# A nanobody against a bacterial rhodanese domain-containing protein

The target was a bacterial rhodanese domain-containing protein, represented by a sequence that may cover only one domain. Its site combined helices, strands and loops, offering hydrophobic side chains, charged groups and backbone available for hydrogen bonding.

Target sequence: MGVMDYFKTVPTMSAEDVRRLIAEKHPDEYNLVDVRQPTEYAREHIPGANLIPMAELKDRLHEIDPEKPTIVY

Starting nanobody (VHH) sequence: QVQLQESGGGLVQAGDSLRLSCTTSGSTSRINEMGWFRQAPGEEREFGASITRDGITNYADSVKGRFTISRDNAKNTVYLQMNSLKAEDTAVYYCAASRFIFARSDELYSYWGQGTQVTVSS

Here is the predicted structure of the unmutated complex.
Amino acid sequence: MGVMDYFKTVPTMSAEDVRRLIAEKHPDEYNLVDVRQPTEYAREHIPGANLIPMAELKDRLHEIDPEKPTIVY
Amino acid sequence: QVQLQESGGGLVQAGDSLRLSCTTSGSTSRINEMGWFRQAPGEEREFGASITRDGITNYADSVKGRFTISRDNAKNTVYLQMNSLKAEDTAVYYCAASRFIFARSDELYSYWGQGTQVTVSS
């Protein structure tokens, strides 16, 4: 019950959309940022994604190249 | 730098449809996603729908199947078509813009319109 409800809100479908979007792009064309919790990132994440949890993102924007489109999931 | 102007709100009856519009102007080259959020009195602002520059859409479960987000690039306008409206849809609706792609939280949107009231009476 709780695990299914948890995964219903997990960005797994968003990760699938991200994989489709980046499949046609060179990795240098974008920033890829995983805004989930560290445990979710450790369990599985898109290769090349940098972890910046949502709560930390405003304070860590400087780690993201402002000249590239930034994909979050 | 970026200005957003909503229109199309109003008072309707349950079951009716309504179309909201959001026109963007200013320095839009770094805007990669447009979204609609809503806020009922006493509630937190919640995500409704979004559309990326490339046309990928996303919807909150509460509106999926009833709301459709679309864009007209020639008019710099994003639309929210709201069908089968319910009393629970009563809220101020905000257009917002993000430099991020797949932004689902209001914290990821930097530019906001003034909001337009949608009231659904039963």

All structures and effects on binding came from a computational model's assessment of the interface, and none was measured. Residues are numbered sequentially along each chain, without an antibody numbering scheme.

The starting binder, which served as the first baseline, made contact mainly through CDR3. Its F100, I101, F102 and L108 lay against largely hydrophobic target residues, while R30 in CDR1 formed a salt bridge with target E67. Each mutant was made from the baseline, the best design so far, and compared with it.

## The CDR3 loop and the target's strands

The N32->M + F102->V + E107->Y change seemed to hurt predicted binding. Binder F102 had rested on target V18, L21 and I71, whereas N32 only grazed target P69, and E107 target M54 and K58. The mutant could not be placed with confidence. A short, branched valine may have fitted poorly at 102, but the three effects could not be separated.

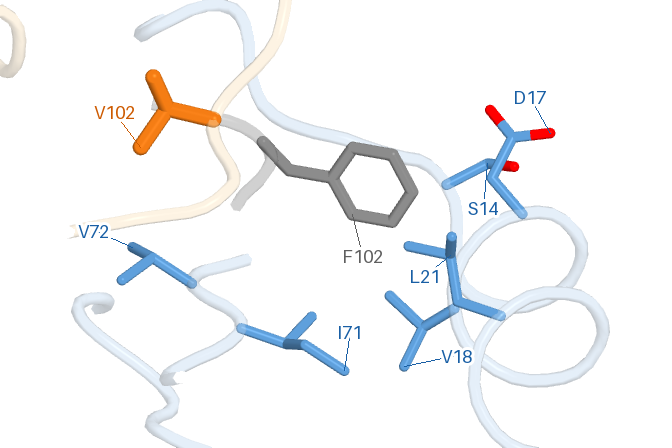
Binder F102->V beside target V18, L21 and I71, with the old side chain gray, the new one orange and target residues blue. Each close-up shows one of several predicted models, with close polar atoms joined by dashes; the discussion ignores those that don't recur across predictions.

With R99->K + F100->H, the direction of predicted binding was steeply downward. Binder R99 had only brushed target L61 and T70, but F100 had sat in a patch formed by target L57, L61, T70 and V72. No reliable pose remained. Histidine is smaller and more polar than phenylalanine, making it the likelier cause, although the lysine may have contributed.

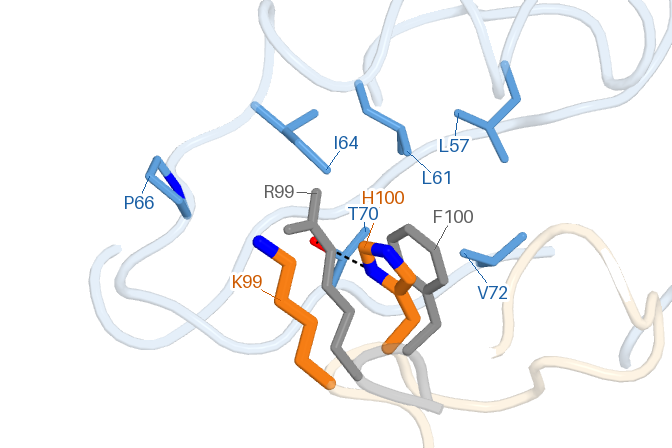
Binder R99->K + F100->H near target L57, L61, T70 and V72.

For I101->V, the model expected binding to hold, and the baseline was kept. Both residues made backbone hydrogen bonds with target T70 and V72 and lay against I71, and valine also touched T70. Since those bonds belong to the main chain, they could plausibly survive a shorter side chain. Elsewhere, binder D54 gained a salt bridge with target K25, I56 met target L21, and F102 formed a backbone hydrogen bond with target M13, all without a clear net benefit.

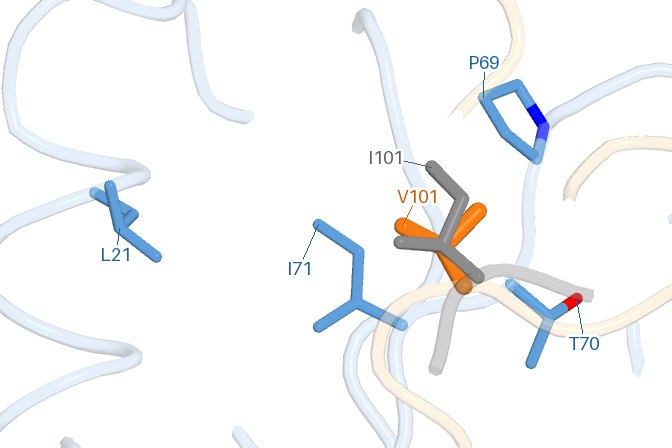
Binder I101->V beside target T70 and I71.

I101->V + R104->E + S105->A was predicted to be strongly unfavorable for binding. Binder R104 had made only marginal contact with target S14, as had S105 with target M54, and the mutant had no dependable pose. Because the valine was tolerated alone, suspicion fell on the other two mutations. Charge reversal at 104 might have mattered, but such faint contacts did not explain so large a loss.

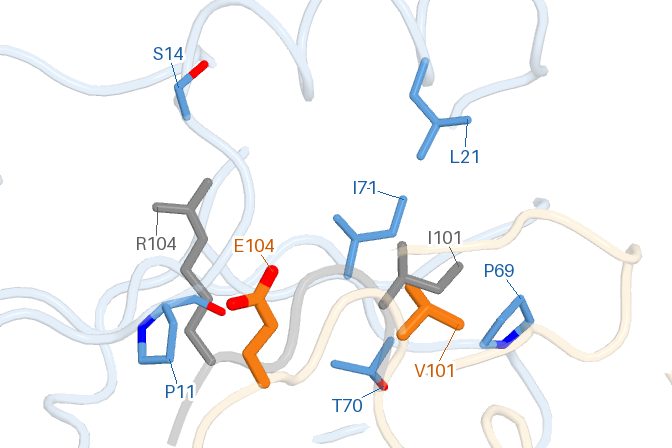
Binder I101->V + R104->E with target S14, T70 and I71.

Once the binder acquired F100->L, the complex was expected to be far less stable. Phenylalanine's seat on target L57, L61, T70 and V72 gave way to an uncertain placement of the whole binder. This single mutation suggested that hydrophobicity was not enough: the patch probably needed the reach and flat face of the phenyl ring.

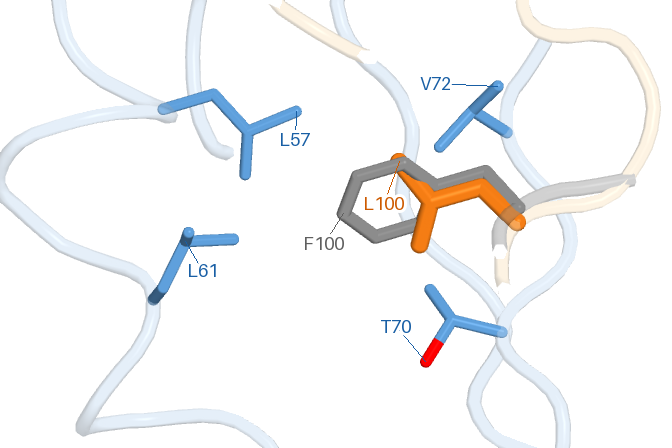
Binder F100->L among target L57, L61, T70 and V72.

## CDR1, CDR2 and the flanks of CDR3

Compared with the baseline, N32->F + D54->L produced about equivalent predicted binding and was not carried forward. Where binder N32 had skimmed target P69, the new ring packed against K68 and P69. Binder position 54 had no steady partner in either form. The pose shifted, letting binder R99 lie against target L61 and P66 and hydrogen-bond to the backbone of I64. However, binder I101 lost its backbone bond to target V72, and F102 left target V18, so gains and losses may have cancelled.

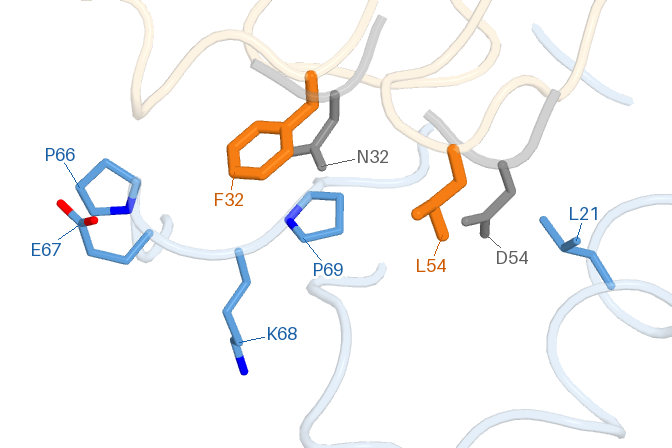
Binder N32->F + D54->L with target L21, K68 and P69.

The L108->V change appeared to weaken binding in the model. Binder L108 had leaned on target M54, and with valine no convincing pose emerged. Valine is one carbon shorter and branches close to the backbone, so it may have failed to reach the methionine.

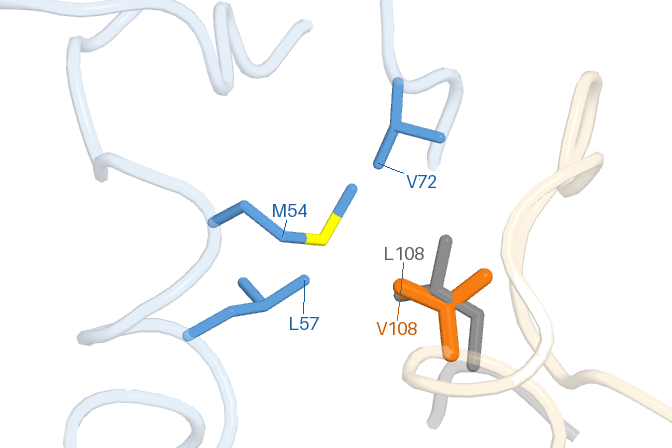
Binder L108->V near target M54, L57 and V72.

For R30->H + F100->G + L108->I, predicted binding pointed sharply downward. The original residues had supplied the salt bridge to target E67, the ring against target L57 and L61, and the contact with target M54. The mutant's placement was unresolved. Removing the side chain at 100 could have sufficed, given the result with leucine, but its share was not isolated.

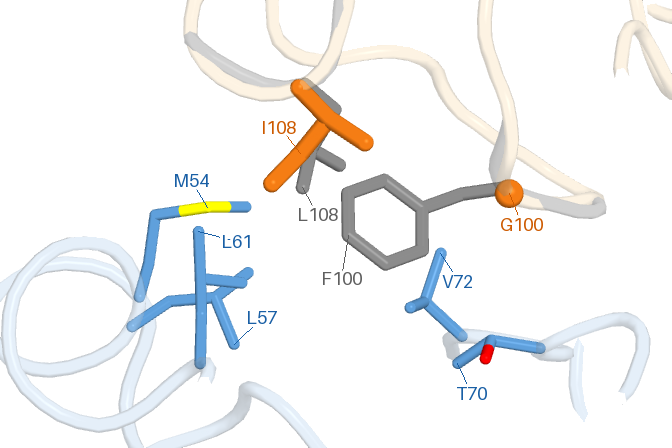
Binder F100->G + L108->I, laid onto the earlier design's pose, with target M54, L57, L61, T70 and V72.

For I56->F, the model expected binding to stay about level. Binder I56 in CDR2 had scarcely reached target L21, and phenylalanine packed against it. The larger side chain was accommodated, but the added contact brought no clear advantage, and isoleucine was retained.

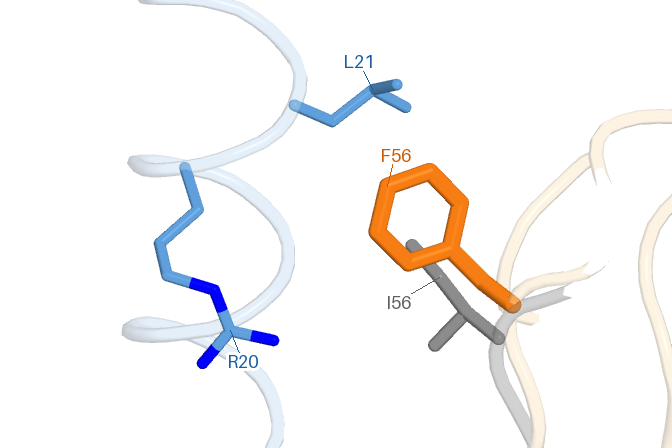
Binder I56->F beside target R20 and L21.

R30->I + I101->V was computed to be unfavorable for binding. Binder R30 had paired with target E67, and I101 with the backbone of target T70 and V72, but the mutant gave no trustworthy pose. As valine alone had been neutral, loss of the arginine's charge was the more plausible cause, although an effect of the combination remained possible.

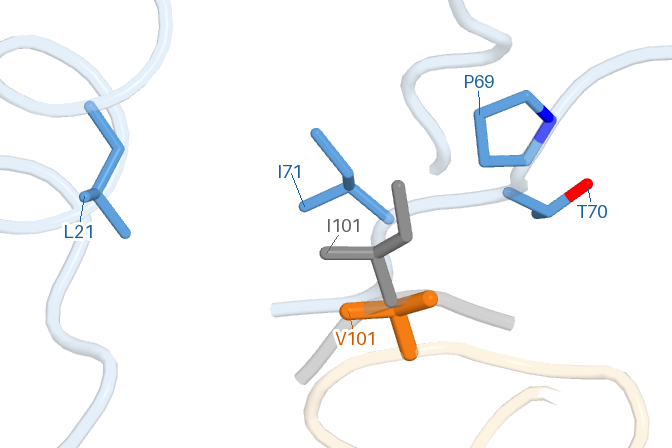
Binder I101->V with target L21, P69, T70 and I71.

## The helical surfaces around target L21 and M54

When the binder acquired F102->L, the complex was predicted to be more stable, and this mutant became the baseline. Leucine kept the contacts with target V18, L21 and I71 and added D17. Binder I56 also settled against target L21, and E107 against target M54. A less bulky residue at 102 may have let the neighboring surfaces approach more closely.

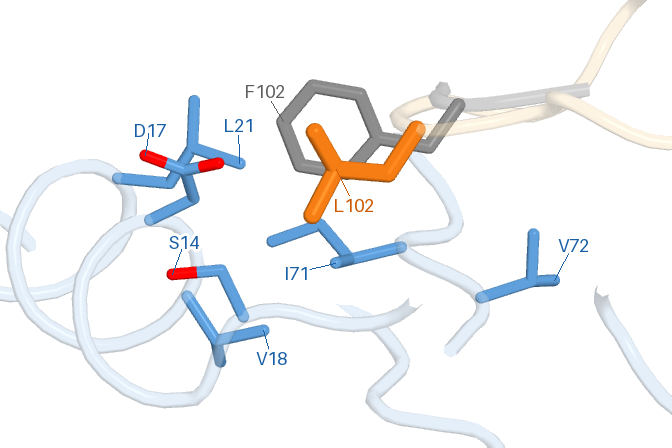
Binder F102->L among target D17, V18, L21 and I71.

Against that baseline, L102->N + S105->K + S110->D produced tighter predicted binding, and all three mutations were carried forward. Asparagine gave up packing with target D17, V18 and I71, kept L21, and hydrogen-bonded to the backbone of V72. Binder K105 lay along target M13 and M54, where serine had only grazed M54. Binder D110 came just within reach of target K58, whereas S110 had lacked a steady partner. An amide satisfying a backbone group and a long lysine chain against methionines were both plausible gains, but neither could be credited alone.

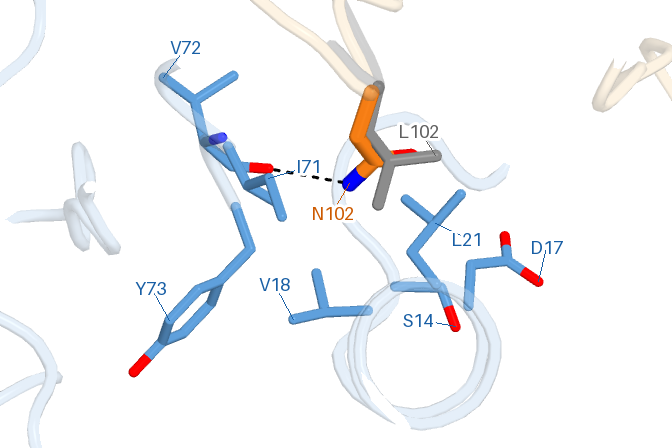
Binder L102->N near target V18, L21, I71 and V72.

The I56->T + K105->I change seemed to harm modelled binding and was dropped. Threonine kept only a faint contact with target L21, and binder I101 lost its own packing on that residue. Isoleucine at 105 still met target M54 but exchanged M13 for P11. Either reduced cover of target L21 or removal of the long, charged lysine could have been responsible.

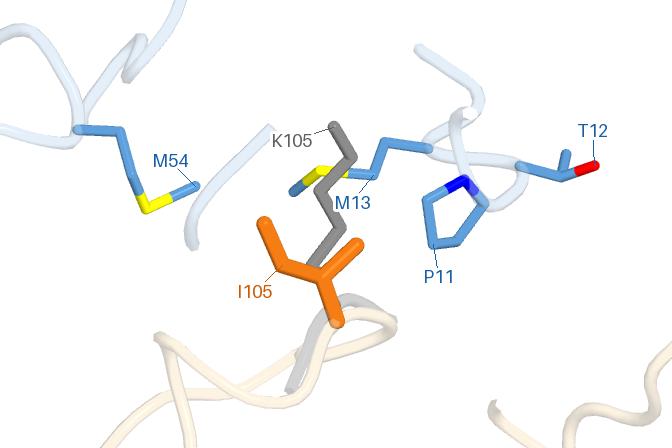
Binder K105->I with target P11, M13 and M54.

With M34->V + N58->L, the direction of predicted binding was upward, and the pair entered the baseline. Binder position 58 traded a hydrogen bond to target R20 for packing against target D17. Binder position 34 made no steady contact before or after. Leucine may have fitted the helix surface better, or valine may have adjusted the loops from within the nanobody.

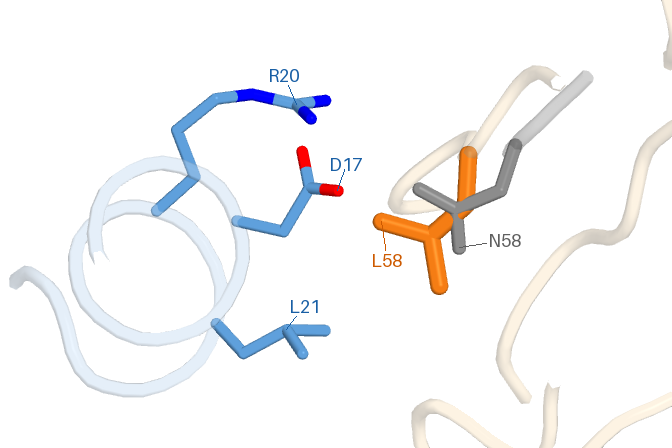
Binder N58->L beside target D17, R20 and L21.

## Contacts around target R20 and V72

For T57->D + F100->S, the model expected binding to fall steeply. The backbone of binder T57 had hydrogen-bonded to target R20, and F100 had still occupied the patch of target L57, L61, T70 and V72. The mutant could not be reliably positioned. A small, polar serine was probably a poor substitute for the ring, in line with the other replacements at 100, though the aspartate's part was unknown.

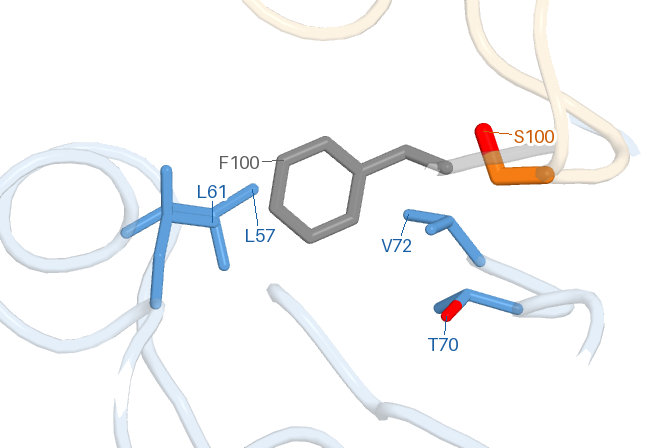
Binder F100->S among target L57, L61, T70 and V72.

N102->F, which restored the starting residue, was predicted to be strongly unfavorable for binding. The ring packed against target M13, V18, L21 and I71, but asparagine's hydrogen bond to the backbone of target V72 disappeared, as did a salt bridge between binder R104 and target D17. In this setting, broader hydrophobic contact apparently could not repay the lost polar interactions, and the ring's bulk may have disturbed the loop.

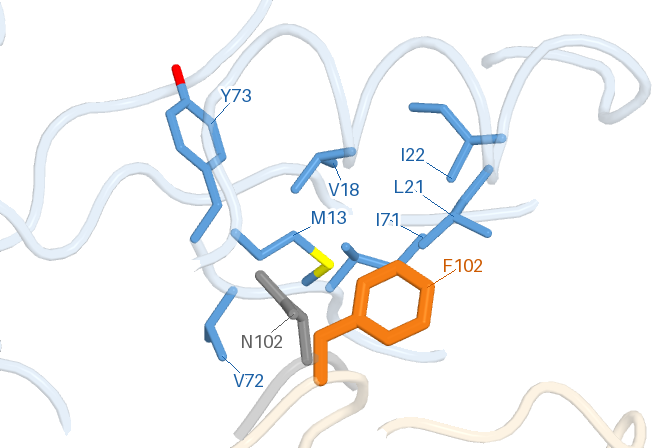
Binder N102->F with target M13, V18, L21, I71 and V72.

## The interface as a whole

The best design carried M34->V + N58->L + F102->N + S105->K + S110->D. It was predicted to bind far better than the starting nanobody, and its interface was modelled with confidence.

Final nanobody sequence: QVQLQESGGGLVQAGDSLRLSCTTSGSTSRINEVGWFRQAPGEEREFGASITRDGITLYADSVKGRFTISRDNAKNTVYLQMNSLKAEDTAVYYCAASRFINARKDELYDYWGQGTQVTVSS

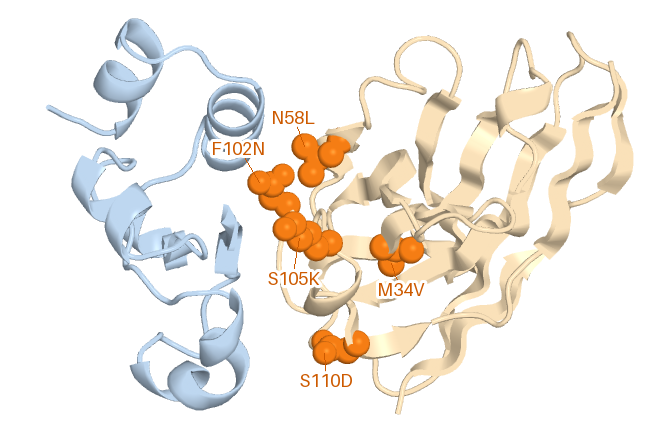
The whole final complex, with the target pale blue, the binder pale orange and side chains that differ from the start as orange spheres.

The predictions favored an interface carried by CDR3. Binder position 100 called for phenylalanine against target L57, L61, T70 and V72. Position 101 accepted isoleucine or valine, with its backbone paired to target T70 and V72. At 102, leucine and asparagine each outperformed phenylalanine in their respective settings, and the best design used asparagine to reach the target backbone. Binder R104 supplied a positive charge for target D17, while K105 and L108 laid their aliphatic chains against target M54.

In CDR2, the favored arrangement placed hydrophobic I56 against target L21 and L58 against target D17, with acidic D54 paired to target K25 and the T57 backbone bonded to target R20. The binder's framework D61 also rested on target M13.

The predictions argued against replacing F100, even with leucine, shortening L108 to valine, or returning phenylalanine to 102. With less certainty, because the mutations came in combinations, they also disfavored valine at 102, an acidic residue at 104, threonine at 56 together with isoleucine at 105, and removal of R30 from the starting design. Extra aromatic bulk at binder positions 32 and 56 added contact without a clear predicted gain.